The target is an MmcQ/YjbR family DNA-binding protein from Bacteroidota. Its binding site is formed mostly by strands and loops, where aromatic and aliphatic side chains lie among charged ones.

Target sequence: MTIEELQDICRELPGVTEDIKWENDLCFCVESKIFLVVGLNQSPATASFKATPEEFAAMTERSGFAPAPYLARHHWVLAKSIHHLTRQEWAQHARKAYELVVAKLPKKVQQALQQR

The starting design is a helical minibinder of 94 residues: LLALAKEFHKAIGMLAMVTDDGPTRRFYAENLREFTPIFEEIKRQAAASGAGEDDDAGLDSEAGRAFRRSLRRFRRRAPEEDRPLVDRLLRRLQ

Predicted structure:
């Protein structure tokens, strides 16, 4: 699993943009809302993503995962290495994180994203 | 000093971007705007060569005091869940 493969996964989602923030964090956003962040200052890279409360509870108990710093109450999970999940698992979690963020957007915006 | 300032700047920046509640999101955004000049000063001082570069004594500088005051101000109104971050940073700035 590479950073480029994760970029490819996220770029397939409608309306996704990416930007570097805080010097070393590759942020994937939809409508200016972040759903997945890759920490570039470690090797292997880390990644954090928005999860359901159920996913958060299950995943943060696994070795190699933790509540994301500052964001535990928002159910963000930190993967301490992008190698702790397969490409398929990253695709599933990235899509789910994206959908959680999109679901909170105004319905008109959600409908516009569906037409993309 | 710089490392801790980077951590606080990132924390409030991320919280401003992920928080759904409007008043709470505005609180984070306001604090981000207010902290930015202090953060820029800390970055400027870290870039400048000086007697304290290899010494942690610079934590008592005016920039360090301004950062600590900003943390205390943030703590008074922040959601309770943010207090451990602030208390850890304040402890590290002693």
């Amino acid at each position: 699993m590479t950073i480029e493969e994760l970029q490819d996964i996220c770029r397939e989602l409608p309306g996704v943009t990416e930007d570097i923030k805080w010097e070393n964090d590759l942020c994937f956003c939809v409508e200016s809302k972040i759903f997945l962040v890759v920490g570039l200052n470690q090797s292997p890279a880390t990644a954090s993503f928005k999860a359901t409360p159920e996913e958060f509870a299950a995943m943060t108990e696994r070795s190699g995962f933790a509540p994301a710093p500052y964001l535990a109450r928002h159910h963000w999970v930190l993967a301490k290495s992008i190698h702790h999940l397969t490409r398929q698992e990253w695709a599933q979690h990235a899509r789910k994180a994206y959908e959680l963020v999109v679901a909170k957007l105004p319905k008109k915006v959600q409908q516009a994203l569906q037409q993309r | 000093l710089l490392a801790l300032a980077k951590e606080f700047h990132k924390a409030i920046g991320m919280l401003a971007m992920v928080t759904d509640d409007g008043p709470t999101r505005r609180f984070y955004a306001e604090n981000l705007r207010e902290f930015t000049p202090i953060f820029e000063e800390i970055k400027r001082q870290a870039a400048a060569s000086g007697a304290g570069e290899d010494d942690d004594a610079g934590l008592d500088s005016e920039a360090g005091r301004a950062f600590r005051r900003s943390l205390r101000r943030f703590r008074r109104r922040a959601p309770e869940e943010d207090r451990p971050l602030v208390d850890r940073l304040l402890r590290r700035l002693q």

All structures and binding effects described here are computed, and none has been measured at the bench.

At the start, binder helix 1 lays A11, M14, L15, M17 and V18 across a surface that includes target W22, I34, Y70, L71 and W76. The following loop reaches target K104, while helices 2 and 4 meet target R73. Each mutant is built on the baseline, the best design so far. Mutations are always in the binder, and target residues are labelled as such.

With K10R/A11M, predicted binding improves. Both positions are on helix 1. R10 lies against target W22 and forms a salt bridge with target D25, as the lysine did, and M11 takes over the alanine's contact with target Y70. The larger side chains may fit the same partners more fully, though neither can be credited alone. This mutant becomes the baseline.

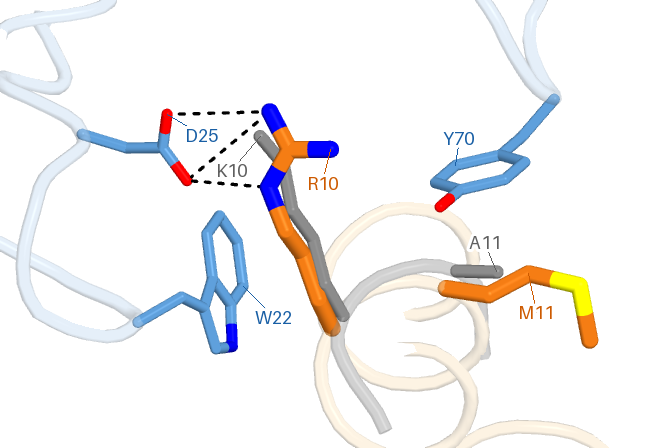
K10R/A11M beside target W22, D25 and Y70, with old side chains in gray, new ones in orange and target residues in blue. Each close-up shows one of several predicted models, with close polar atoms joined by dashes; the text goes by what most predictions agree on, which may be fewer bonds.

Flag on D20M/L85K: predicted affinity is about the same. Loop residue 20 gives up its salt bridge to target K104 but rests against target K33 and K104, and K85 on helix 4 still touches target Y70. Binder M17 gains a backbone hydrogen bond with target I34, so gains and losses may cancel. The baseline stays.

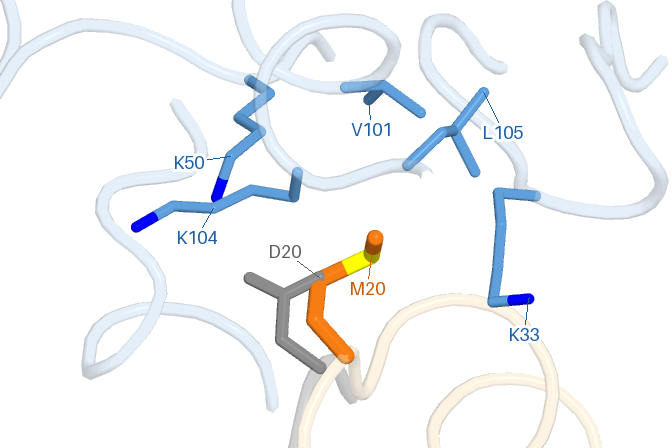
D20M among target K33, K50, V101, K104 and L105.

For the K6L/P79L mutant, the computed strength of binding shrinks. On helix 1, L6 still touches target E23 but cannot form the lysine's salt bridge, while loop residue 79 only grazes target R73 before and after. The lost charge is a plausible cause, although binder K43 now pairs with target E23, and removing a proline could also loosen the loop. Neither mutation is kept.

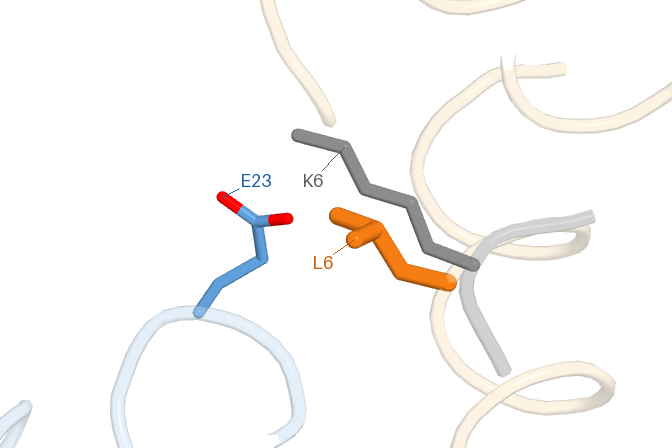
K6L next to target E23.

Quick pass on L85F: it seems binding-neutral in the model. Phenylalanine sits against target Y70 as leucine does, and the ring finds no new partner. The baseline keeps L85.

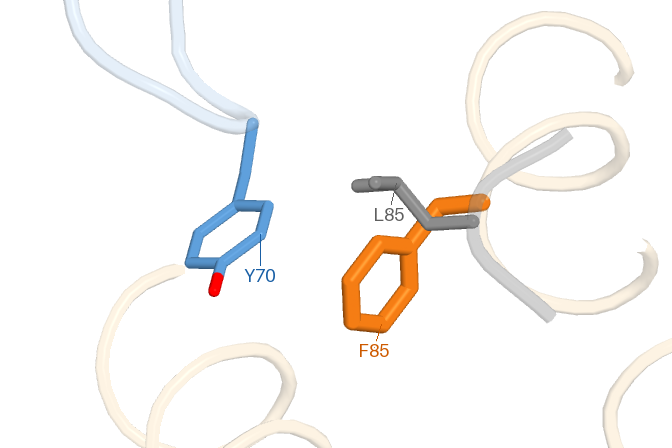
L85F next to target Y70.

If I had to sum up the prediction for R10W in a word, it'd be worse. Tryptophan touches target W22 and Y70, but the salt bridge to target D25 becomes a hydrogen bond. Nearby, binder M14 loses target Y70 and binder M17 loses target W22. A flexible positive side chain appears to suit this spot better than a bulky neutral ring, and R10 stays.

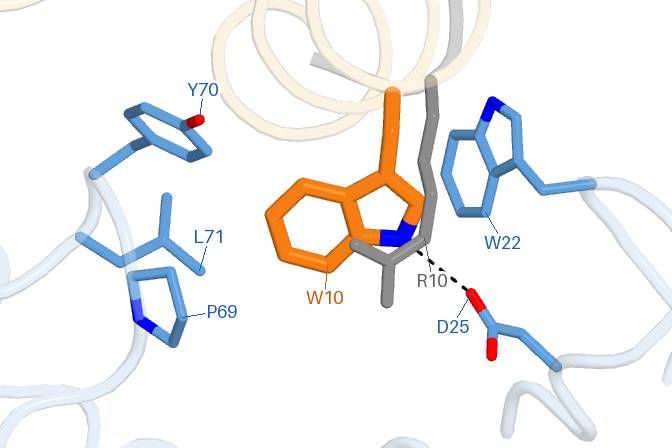
R10W with target W22, D25, P69, Y70 and L71.

Model output for M11F: improved binding to the target. Residue 11 still meets target Y70, now with an aromatic ring that probably matches the tyrosine better. Binder E7 gains a hydrogen bond to that tyrosine, binder M14 shifts from it to target L71, and binder M17 makes a backbone hydrogen bond with target I34. F11 joins R10 in the baseline.

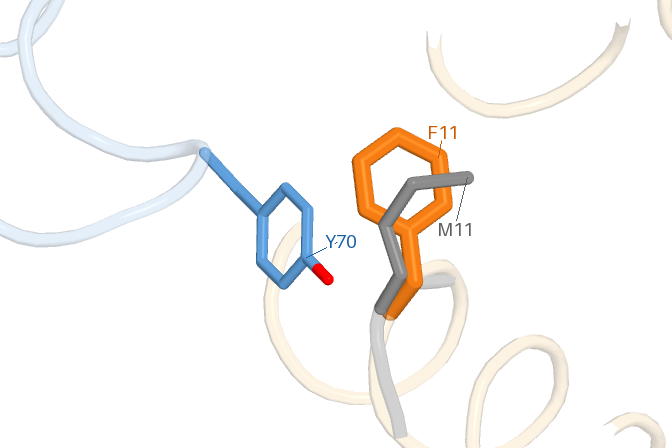
M11F beside target Y70.

With M17Q/V18L, predicted binding weakens sharply. At the end of helix 1, Q17 still touches target I34 but loses the backbone hydrogen bond to it, along with the contact to target K21. L18 keeps target L71 and W76 while trading target H74 for I34. A polar residue at 17 or extra bulk at 18 could unseat this end of the helix, but the pair cannot be separated. Both are dropped.

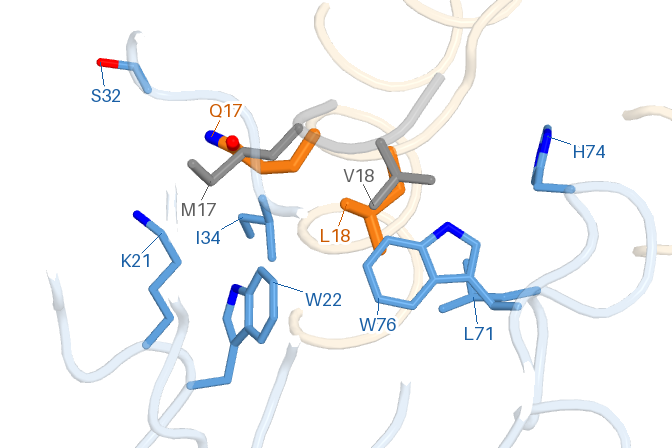
M17Q/V18L with target K21, I34, L71, H74 and W76.

Flag on F11R: a predicted loss of affinity. Arginine stays against target Y70 and adds a hydrogen bond to the backbone of target P69. However, the hydrogen bonds from binder E7 and M17 disappear, and binder V18 loses target L71. The new polar contact apparently does not make up for the way phenylalanine seats the helix. F11 remains.

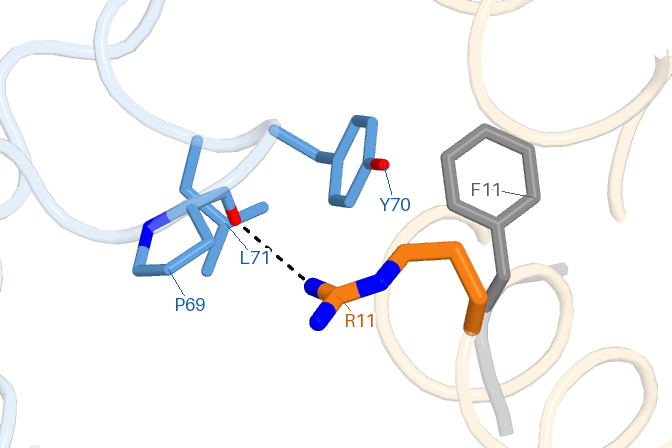
F11R with target P69, Y70 and L71.

For the M17W/L85H mutant, the modelled strength of binding shrinks greatly. W17 spreads onto target W22, C29 and S32 in addition to target K21 and I34, yet loses the backbone hydrogen bond. H85 still touches target Y70, which loses its hydrogen bond with binder E7. I suspect the large indole holds the backbones apart, though the histidine may contribute. The baseline is unchanged.

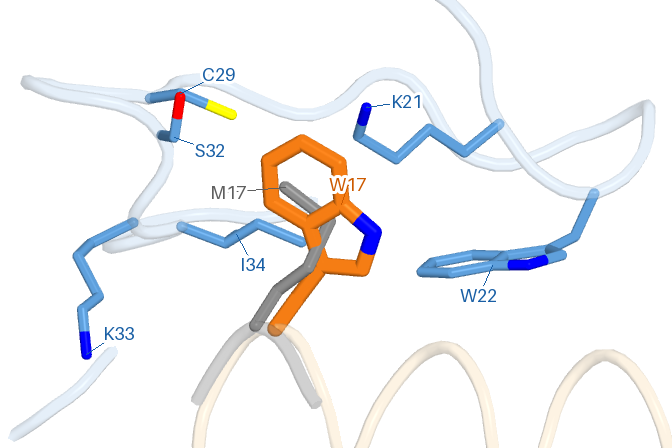
M17W among target K21, W22, C29, S32, K33 and I34.

Quick pass on L15E/D82H: it hurts predicted binding badly. On helix 1, residue 15 leaves target L71 to form a salt bridge with target R73 and a hydrogen bond with target H74. On helix 4, H82 loses the aspartate's salt bridge and hardly reaches target R73. Putting a charge into the nonpolar face may be costly, as may removing the original ion pair. Neither mutation is carried forward.

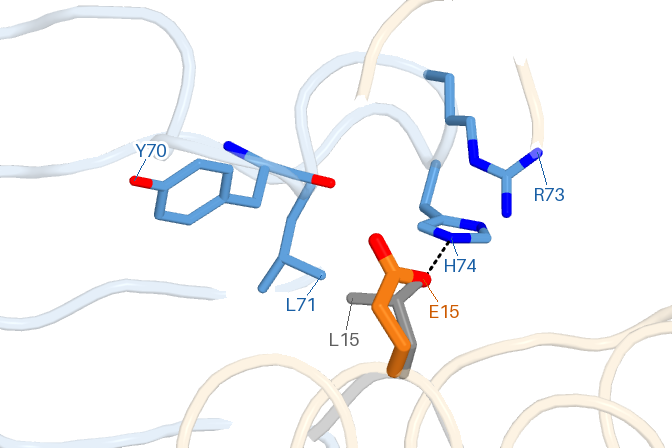
L15E with target Y70, L71, R73 and H74.

In a word, the computed effect of L85M is neutral. Methionine keeps the leucine's contact with target Y70, suggesting that this position is not particular about shape. L85 stays.

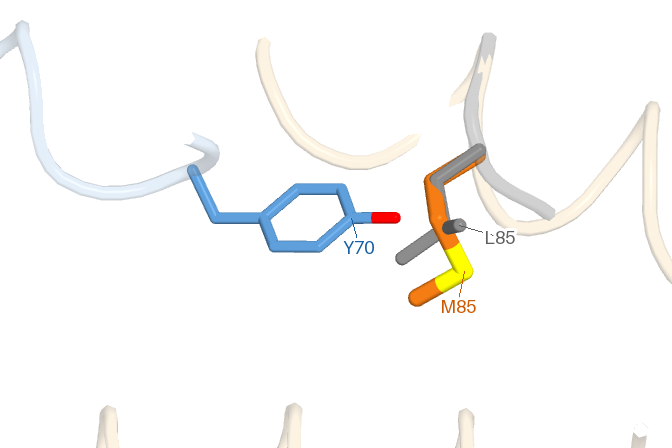
L85M beside target Y70.

Model output for T24E/R25S: improved binding to the target. On helix 2, T24 has no stable partner, whereas E24 forms a salt bridge with target R73 and a hydrogen bond with target H74. S25 replaces a positive charge near target K33 with a hydrogen bond to it. That lysine also gains a salt bridge with binder D21 and a hydrogen bond with the backbone of binder A16. Both mutations plausibly suit this basic patch, and they enter the baseline together.

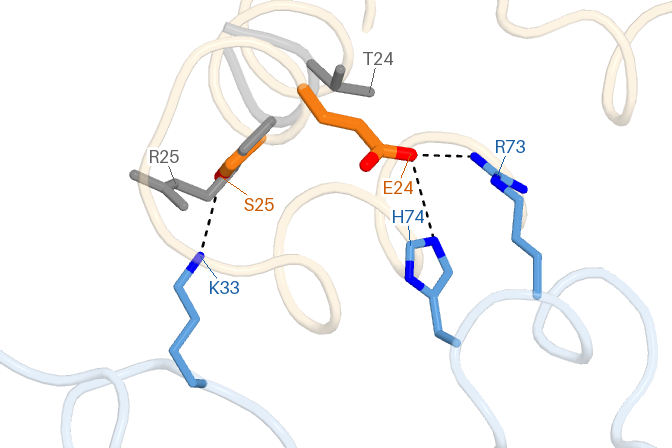
T24E/R25S with target K33, R73 and H74.

With F11M/L85Y, predicted binding holds steady. Both new side chains keep contact with target Y70, and Y85 adds a hydrogen bond to its backbone, while the hydrogen bonds from binder A16, E24 and S25 are lost. Since phenylalanine outperforms methionine in the earlier single mutant, the tyrosine may be offsetting a loss at 11. The baseline stays.

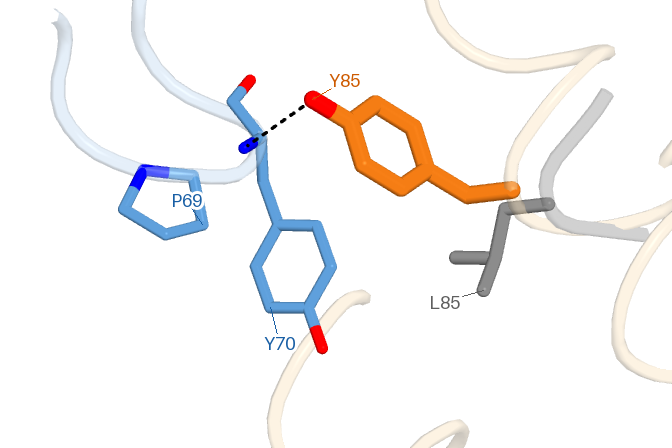
L85Y beside target P69 and Y70.

Flag on E80P: a predicted no-op for affinity. This helix 4 position has no lasting contact with the target as either residue. Proline is probably tolerated because it falls at the very start of the helix. E80 is retained.

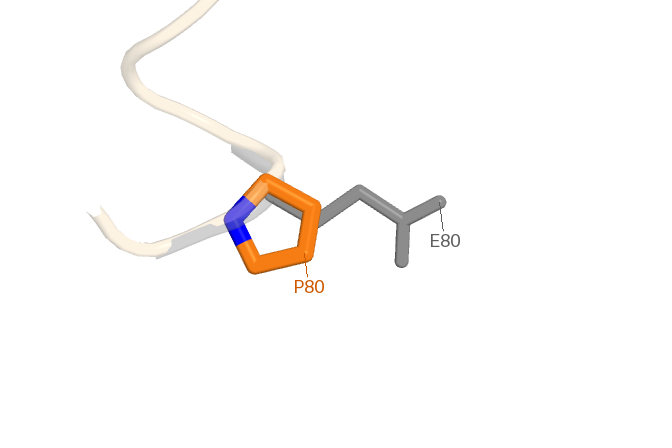
E80P, with no target residue near enough to draw.

For the V18P/D82V mutant, the expected strength of binding shrinks drastically. In the baseline, V18 rests on target L71 and W76, and binder D82 pairs with target R73. The mutant cannot be placed reliably on the target, so there are no new contacts to explain the result. Proline may distort the end of helix 1, and valine cannot form a salt bridge. Both are discarded.

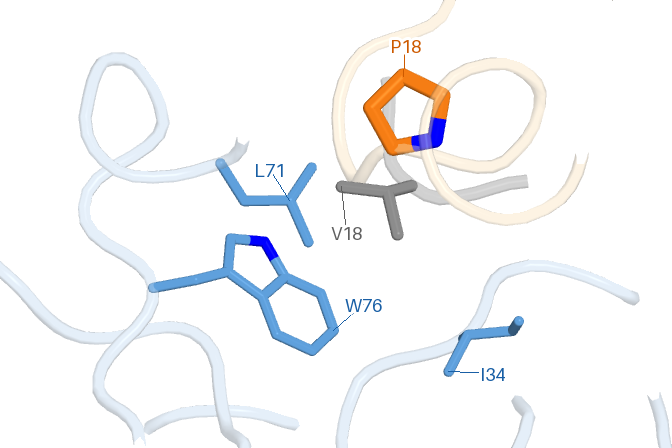
V18P with target I34, L71 and W76.

Quick pass on S25N: it seems neutral for predicted binding. Asparagine only brushes target K33, which loses its hydrogen bonds with binder residues 25 and 16. Those bonds therefore look dispensable, hinting that any benefit from R25S lies more in removing the arginine. S25 stays.

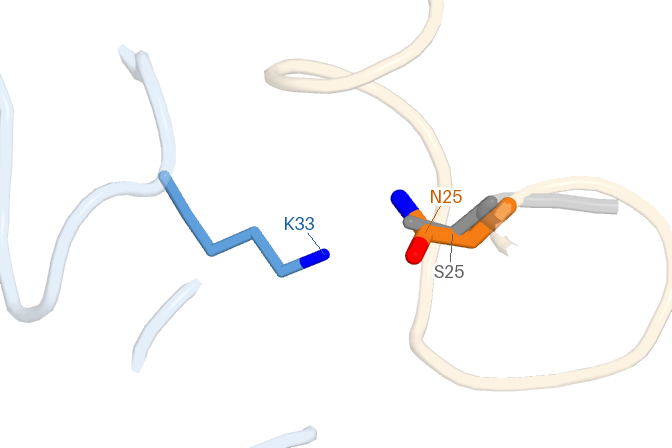
S25N next to target K33.

If I had to sum up the modelled effect of T19D in a word, it'd be worse. This loop residue keeps its backbone hydrogen bond to target K33 and its contact with target H74, and adds a salt bridge to target K104. Elsewhere, binder A16, M17 and P79 lose contact with target K33, S32 and R73, respectively. The new ion pair may come at the cost of the surrounding fit, though the contacts do not settle the cause. T19 is kept.

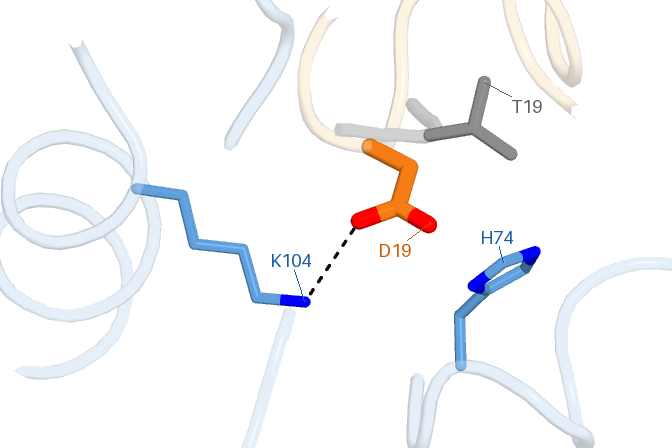
T19D with target H74 and K104.

The best design overall is the baseline established by T24E/R25S, which carries K10R/A11F/T24E/R25S relative to the start. It is predicted to bind far better than the starting design, and its interface is modelled with confidence.

Final sequence: LLALAKEFHRFIGMLAMVTDDGPESRFYAENLREFTPIFEEIKRQAAASGAGEDDDAGLDSEAGRAFRRSLRRFRRRAPEEDRPLVDRLLRRLQ

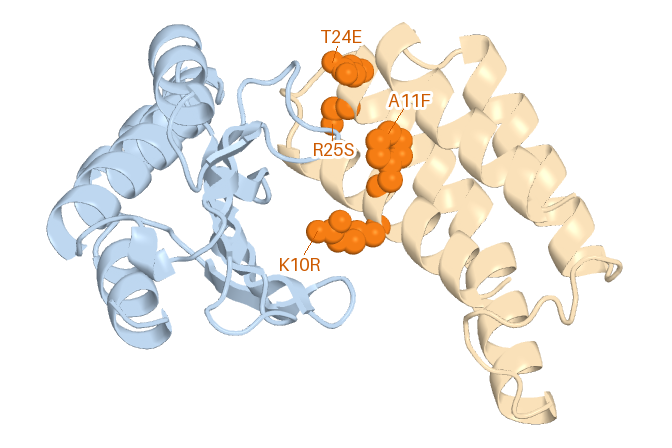
The whole final complex, with the target in pale blue, the binder in pale orange and the K10R/A11F/T24E/R25S side chains as orange spheres.

The predictions favor a binder whose helix 1 presents a closely fitted nonpolar face: F11 on target Y70, M14 on target W22, L15 on target L71, and V18 on target L71 and W76. They also favor a flexible, nonpolar M17, whose backbone pairs with target I34. Around this face, charges should complement the target. Positive residues at binder 6 and 10 meet target E23 and D25, while acidic residues at binder 21, 24 and 82 meet target K33 and R73. A small neutral residue suits position 25. Position 85 accepts leucine, phenylalanine or methionine, and position 80 tolerates proline.

The predictions argue against tryptophan at 10, arginine at 11 and aspartate at 19, even though each adds a contact. Paired mutants also suggest keeping the positive charge at 6 and avoiding one near target K33. The largest predicted losses all come from pairs that alter L15, M17 or V18, so charge, polarity, extra bulk and proline are best kept out of those positions.